The target was a bacterial HicB-like antitoxin from a toxin-antitoxin system, possibly a single domain of the full protein. Its site lay along a helical stretch with both hydrophobic and acidic side chains, together with neighbouring strand and loop residues. The binder was a 125-residue nanobody, and both chains were numbered sequentially rather than by an antibody scheme. All structures and binding effects described here were predicted by a model, not established by experiment.

Target sequence: MGDSVIADLVTNHRLKYSRLLVEIFMKAELTAIIERATEGGYWAICPEISGANGQGETIEEAKENLELAIQLIIEDRMADIRRGITEDAIEETILIP

Starting nanobody sequence: QVQLVESGGGSVQAGGSLRLSCAASGRTSSIKATAWFRQAPGKERENVAVILSGGPFTYYAESVKGRFTISRDNAKNTVYLQMNSLKPEDTAVYYCAALTSTGGSLLSPSGYDYWGQGTQVTVSS

A model of the two together, with the target as the first chain:
């Protein structure tokens, strides 16, 4: 999964056409479900990533905190996997249609 | 700018408890995550726990789960690390770190923008 599809786009003017091609090969988007919390503010979850959640007084804050939680979960899982793999392991990238 | 000051370190026998504090000052509203790291002699600095500023989400390294609790007091701009059931392996300098930007690793020291001076924790058997 990508860490920032939109922010990873090249801003150079003459690379605009290349930006469109990069977007075709970018990682899949994730879903945020955002609801108003009973105590006030907002609560966000990501159905694709078990355990990820975020809170905020605004929708944007709740979404940002959800993104950080997702990053933590993925980063932890990758570190754990890399400790367990052999030197001859092959890491490849796949795109999910 | 953000300034971080740790306190609460010291010496304790195995099985004991300590509570570390990380007091933040300056532009504290810019803090998105606060983490504790530790570094034992001859080892690399490693993540211990993370707390996000906008919610109850917390993360713990496997070696401390169930023993350590990270928490926050927003009124005091202070993050705590309650360390219970301490082991000699927990002996290290403990550092508080704050993340104010996005895009960097949350579990690596390189992802954090501001650091405290560190506080020594020594656990004797």
């Amino acid at each position: 999964m990508g860490d920032s599809v939109i922010a990873d786009l090249v801003t150079n003017h003459r690379l605009k056409y290349s930006r469109l091609l990069v977007e075709i090969f970018m990682k899949a988007e994730l879903t945020a479900i955002i609801e108003r919390a009973t105590e006030g503010g907002y609560w966000a979850i990501c159905p694709e990533i078990s355990g990820a959640n975020g809170q905020g007084e605004t929708i944007e804050e709740a979404k940002e905190n959800l993104e950080l939680a997702i990053q933590l979960i993925i980063e932890d899982r990758m570190a754990d996997i890399r400790r367990g793999i052999t030197e001859d392991a092959i890491e490849e990238t796949i795109l999910i249609p | 700018q953000v300034q971080l000051v740790e306190s609460g370190g010291g010496s304790v026998q195995a099985g004991g408890s300590l509570r570390l504090s990380c007091a933040a000052s300056g532009r504290t509203s810019s803090i998105k995550a606060t983490a504790w790291f530790r570094q034992a002699p001859g080892k690399e600095r490693e993540n211990v726990a993370v707390i996000l500023s906008g919610g109850p989400f917390t993360y713990y390294a496997e070696s401390v789960k169930g023993r350590f609790t990270i928490s926050r007091d927003n009124a005091k701009n202070t993050v705590y690390l309650q360390m219970n059931s301490l082991k000699p392996e927990d002996t290290a300098v403990y550092y508080c770190a704050a993340l104010t930007s996005t895009g960097g690793s949350l579990l690596s020291p390189s992802g954090y923008d501001y650091w405290g001076q560190g506080t020594q924790v020594t656990v004797s058997s």

In the starting complex, the nanobody's CDR2 and CDR3 loops converged on target Leu68 and Leu72, while Lys32 in CDR1 formed a salt bridge with target Glu64. Each design was made from, and compared with, the best one up to that point, called the parent.

Mutating tyrosine 59 to serine in CDR2 gave a better predicted binder, which became the parent. Like tyrosine, serine touched target Leu72 and hydrogen bonded to Asp76. Binder Phe57 gained contacts with target Gly51 and Ala52, and binder Lys32 with target Leu68, while binder Gly54 and Pro56 lost contacts. Keeping a hydroxyl on a shorter side chain may have let the nanobody settle more favourably.

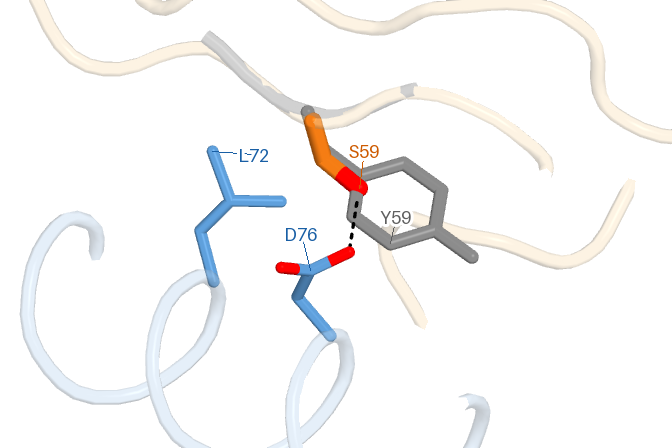
Tyrosine 59 to serine beside target Leu72 and Asp76, with the old binder laid onto the new pose (old side chain gray, new orange, target blue). Only one of the repeated predictions is pictured each time, with dashes for its possible hydrogen bonds; a bond that most other predictions lack is treated as absent in the text.

With leucine 52 changed to phenylalanine, also in CDR2, the nanobody was predicted to bind far worse. Leucine had rested against target Leu68, Ala69 and Leu72, whereas the mutant could not be placed reliably. A rigid ring was probably too bulky for this hydrophobic patch.

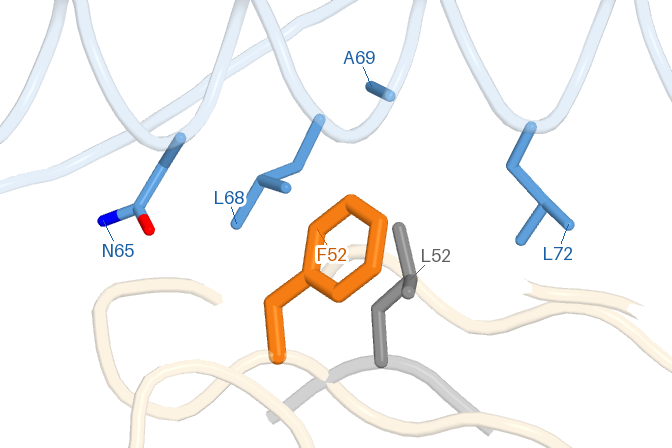
Leucine 52 to phenylalanine, with target Asn65, Leu68, Ala69 and Leu72.

Leucine 52 to isoleucine produced a poorer predicted binder. Isoleucine kept target Leu68 and Leu72 but lost Ala69, and binder Thr102 left Leu68, although binder Gly54 gained a backbone hydrogen bond with target Gln55. Branching closer to the backbone apparently fitted less well in this parent.

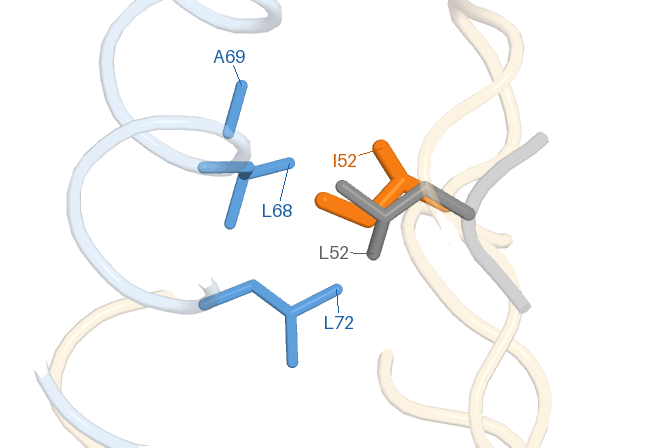
Leucine 52 to isoleucine, with target Leu68, Ala69 and Leu72.

Serine 59 to isoleucine, combined with leucine 107 to valine in CDR3, was predicted to bind much worse and gave no dependable pose. Isoleucine could not reproduce serine's hydrogen bond to target Asp76, and valine shortened a side chain that had lain against target Glu75. Either could have been responsible.

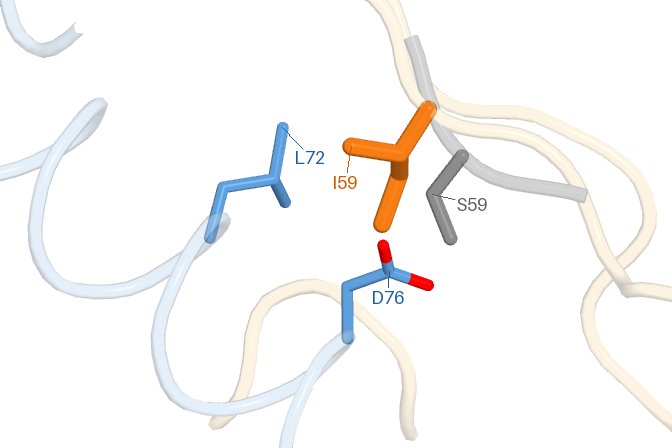
Serine 59 to isoleucine, with target Leu72 and Asp76.

Changing leucine 52 to arginine made a far poorer predicted binder, with no reliable placement. A long, charged side chain presumably could not be accommodated among target Leu68, Ala69 and Leu72, despite the acidic residues elsewhere on the helix.

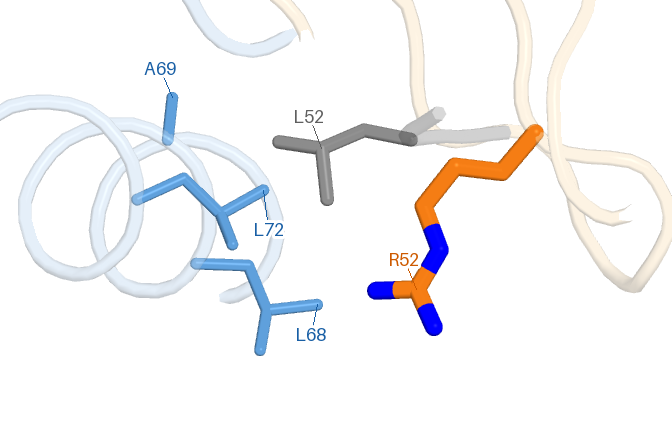
Leucine 52 to arginine, with target Leu68, Ala69 and Leu72.

A design pairing serine 59 to tyrosine with leucine 107 to phenylalanine was predicted to bind worse. Tyrosine touched target Glu75 and Asp76 but lacked serine's hydrogen bond. Phenylalanine spread over target Gln71, Leu72 and Glu75, yet the hydrogen bonds from backbone 107 and binder Ser105 to Glu75 disappeared. These losses may have outweighed the added packing and a new salt bridge between binder Lys65 and target Asp76.

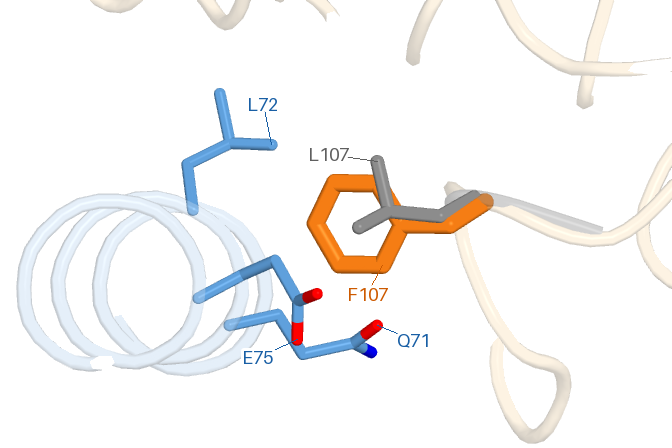
Leucine 107 to phenylalanine beside target Gln71, Leu72 and Glu75, with the old binder laid onto the new pose.

Serine 105 to lysine together with leucine 106 to arginine, both in CDR3, yielded a much poorer predicted binder whose position was uncertain. Serine had hydrogen bonded to target Glu75, and leucine had covered target Gln71 and Leu72. Positive charges might seem suited to an acidic helix, but here they replaced a short polar contact and a hydrophobic one at once.

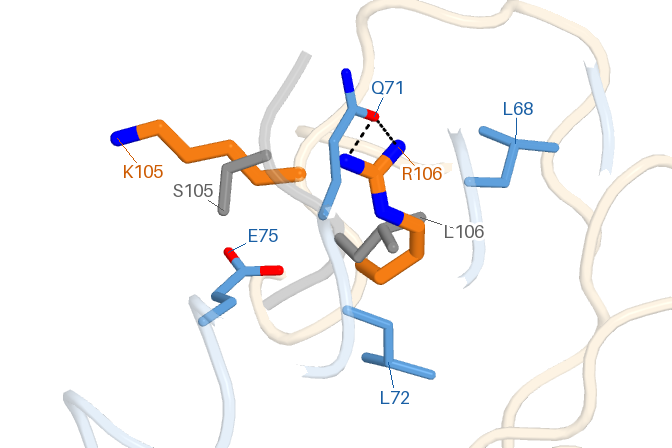
Serine 105 to lysine and leucine 106 to arginine, with target Leu68, Gln71, Leu72 and Glu75.

When phenylalanine 57 to aspartate in CDR2 was combined with leucine 107 to asparagine, the nanobody was predicted to bind far worse, and no trustworthy complex emerged. Phenylalanine had contacted target Gly51, Ala52, Asn53 and Ala69, and leucine target Glu75. Bringing a negative charge to an acidic target may have been costly, but the mutations were not tested separately.

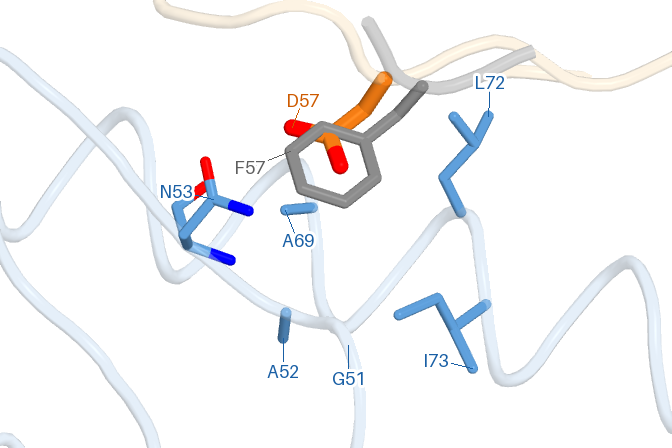
Phenylalanine 57 to aspartate, with target Gly51, Ala52, Asn53, Ala69, Leu72 and Ile73.

Leucine 52 to tryptophan was a far poorer predicted binder. As with phenylalanine and arginine, the model found no convincing pose, suggesting that the space beside target Leu68, Ala69 and Leu72 admitted little more than leucine's volume.

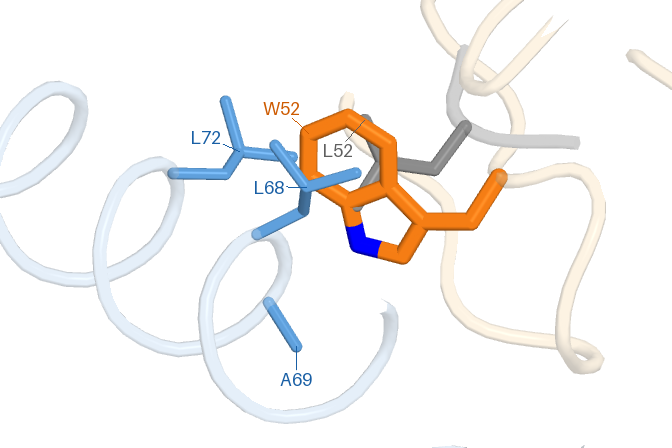
Leucine 52 to tryptophan, with target Leu68, Ala69 and Leu72.

The CDR3 combination of glycine 104 to tyrosine and leucine 106 to valine was predicted to bind much worse. The glycine backbone had hydrogen bonded to target Gln71, next to the packing of binder Leu106 on target Leu72. The mutant had no reliable pose, but tyrosine could have crowded this close approach, and valine could have fallen short of the helix.

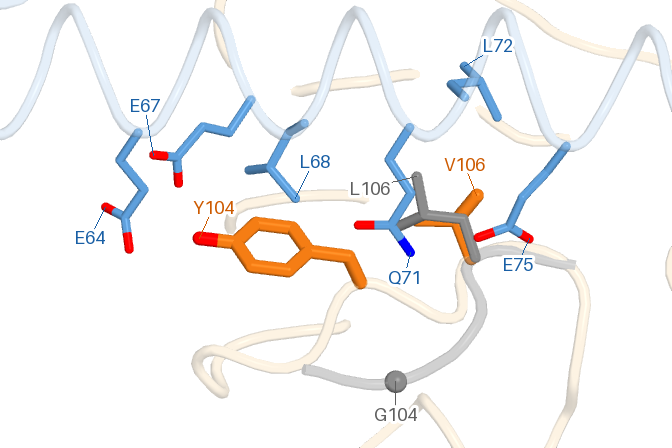
Glycine 104 to tyrosine and leucine 106 to valine, laid onto the parent's pose, with target Leu68, Gln71, Leu72 and Glu75.

Mutating phenylalanine 57 to asparagine gave a better predicted binder and a new parent. Asparagine kept contact with target Ala69 and hydrogen bonded to the backbone of target Gly51 and Asn53, where the ring had only packed. Binder Gly54 also gained a backbone hydrogen bond with target Gln55. A neutral amide, able to donate and accept hydrogen bonds, seemed to suit this exposed backbone well enough to offset losing the bonds from binder Lys32 to target Glu64 and binder Ser59 to target Asp76.

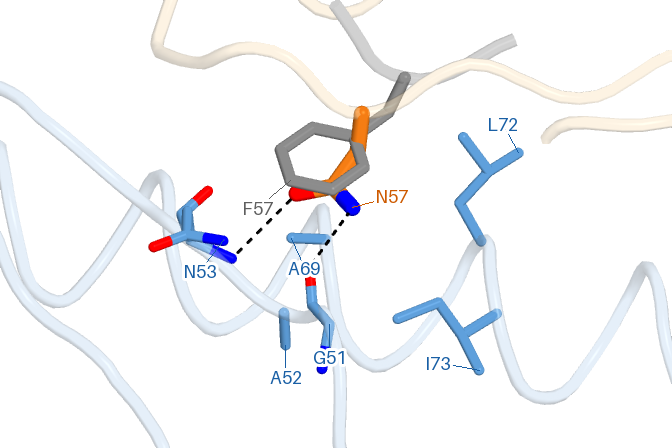
Phenylalanine 57 to asparagine, with target Gly51, Ala52, Asn53, Ala69, Leu72 and Ile73.

Serine 59 to leucine plus serine 105 to arginine was predicted to bind worse. Leucine contacted the same target residues as serine, Leu72 and Asp76, but arginine only grazed target Gln71 and Glu75, forfeiting the hydrogen bond to Glu75. That loss offered a plausible, though not isolated, explanation. Binder Lys32 regained its salt bridge without rescuing the design.

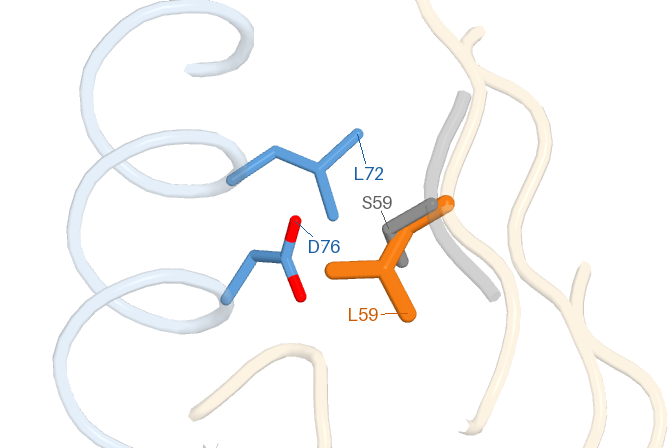
Serine 59 to leucine, with target Leu72 and Asp76.

Replacing glycine 54 with threonine in CDR2 made a poorer predicted binder. Threonine merely brushed target Gln55 and Asn65, and the backbone hydrogen bond with Gln55 was lost, as was the bond from binder Asn57 to the backbone of target Asn53. Although binder Ser59 recovered its bond to target Asp76, the loop probably needed glycine's small size or flexibility to meet the strand.

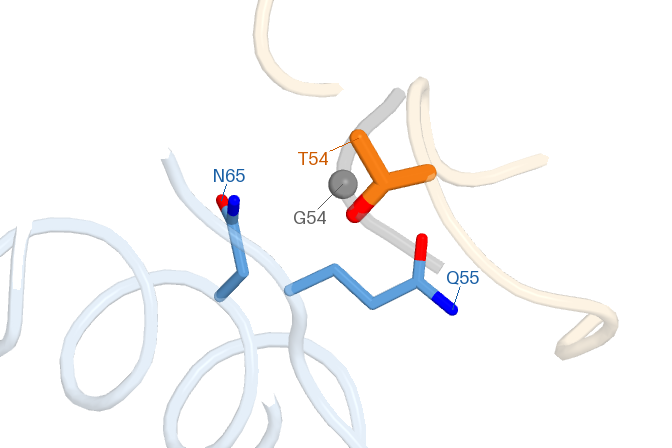
Glycine 54 to threonine, with target Gln55 and Asn65.

Leucine 52 to isoleucine with proline 56 to leucine, both in CDR2, was predicted to bind better and became the parent. Isoleucine exchanged target Ala69 for Asn65 while keeping Leu68 and Leu72. Proline had touched only target Asn53, whereas leucine also reached Trp43 and formed a backbone hydrogen bond to Asn53, perhaps helped by the backbone NH that proline lacks. Binder Asn57 added a bond to target Asn53, binder Leu106 reached target Leu68, and the Lys32 salt bridge returned. Isoleucine alone had been unfavourable in an earlier parent, but Leu56 was never tested alone, so the gain belonged to the pair.

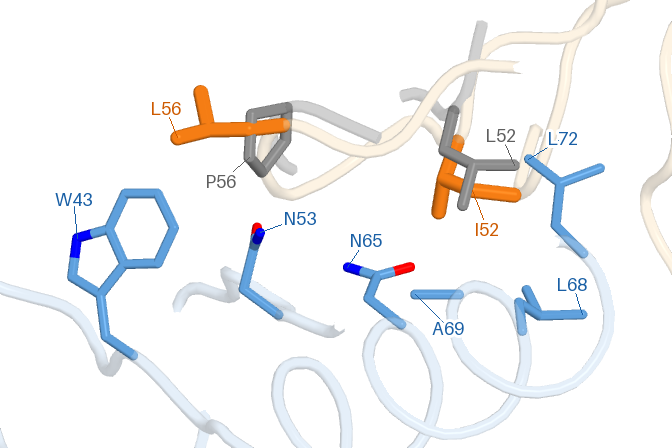
Leucine 52 to isoleucine and proline 56 to leucine, with target Trp43, Asn53, Asn65, Leu68, Ala69 and Leu72.

Leucine 99 to arginine with serine 101 to glutamine, in CDR3, was predicted to bind about as well as the parent, which was retained. Neither original residue had steadily contacted the target. Arginine only skimmed target Leu68 and Gln71, and glutamine made no lasting contact, consistent with peripheral positions.

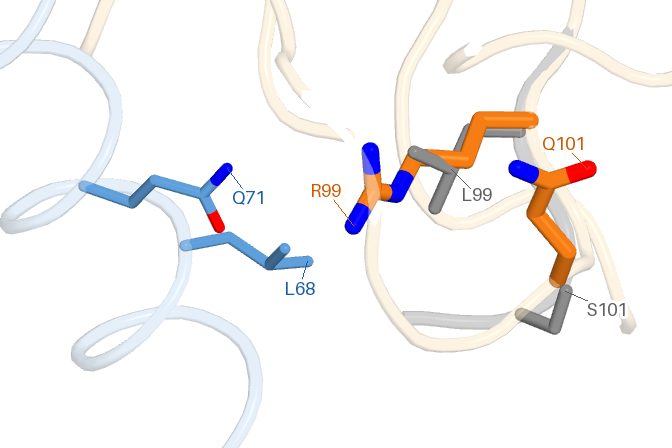
Leucine 99 to arginine and serine 101 to glutamine, with target Leu68 and Gln71.

Serine 101 to glutamine alone left predicted binding essentially unchanged and was not carried forward. Neither side chain engaged the target consistently, and a new contact between binder Thr102 and target Leu68 brought no evident benefit.

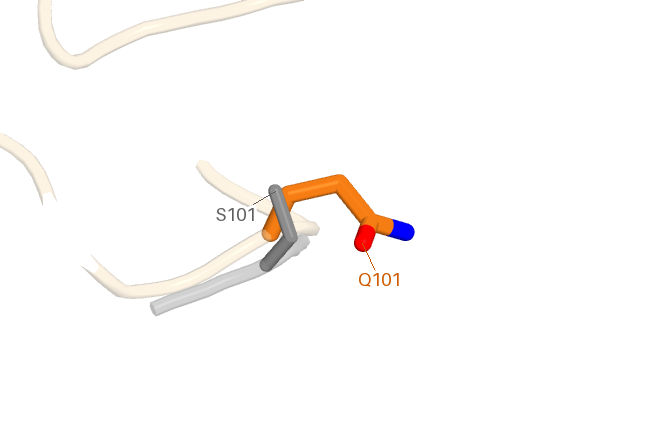
Serine 101 to glutamine, with no target residue close enough to be drawn.

Alanine 33 to valine in CDR1 gave a comparable predicted binder and was not kept. Unlike alanine, valine reached target Leu68, and binder Ile52 gained target Ala69, but binder Leu106 lost Leu68. Packing seemed to have been redistributed rather than improved.

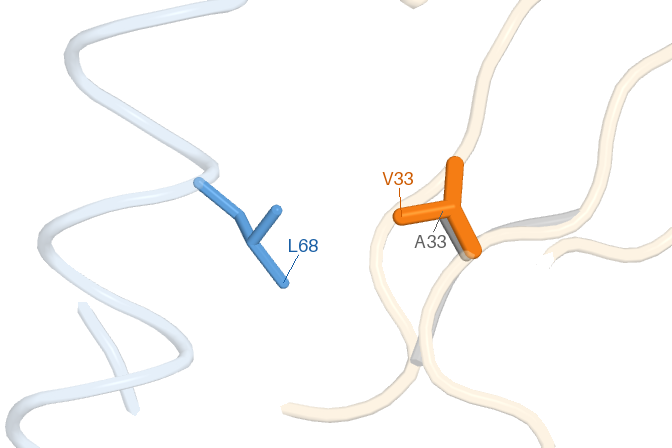
Alanine 33 to valine, with target Leu68.

The best design overall combined leucine 52 to isoleucine, proline 56 to leucine, phenylalanine 57 to asparagine and tyrosine 59 to serine, all in CDR2. It was a far better predicted binder than the starting nanobody, and its interface was modelled with confidence.

Final nanobody sequence: QVQLVESGGGSVQAGGSLRLSCAASGRTSSIKATAWFRQAPGKERENVAVIISGGLNTSYAESVKGRFTISRDNAKNTVYLQMNSLKPEDTAVYYCAALTSTGGSLLSPSGYDYWGQGTQVTVSS

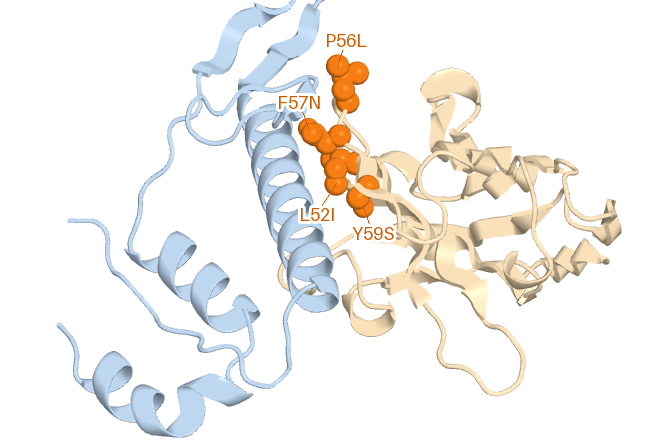
The final complex, with the target pale blue, the binder pale orange and side chains that differ from the start as orange spheres.

Overall, the predictions favoured aliphatic cover for target Leu68 and Leu72, supplied by binder Val50, Ile52 and Leu106. Position 52 suited leucine or isoleucine, depending on its context, and did not tolerate aromatic residues or arginine. Along the target's loop and strand, the predictions favoured glycine at binder position 54, a neutral amide at 57 and, alongside Ile52, leucine at 56 reaching target Trp43. Serine was preferred to tyrosine at binder position 59, near target Leu72 and Asp76.

On the helix, the favoured arrangement kept binder Gly104, Ser105, Leu106 and Leu107 hydrogen bonded to target Gln71 and Glu75, mostly through their backbones. Every design altering that segment was predicted to bind worse, although each carried two mutations. Salt bridges ran from binder Lys32 to target Glu64 and from framework Lys65 to target Asp80, but adding positive charge brought no predicted gain in any design that tried it. The predictions thus favoured compact packing and hydrogen bonds to the target's exposed backbone, and argued against bulky or charged replacements at the centre of the site.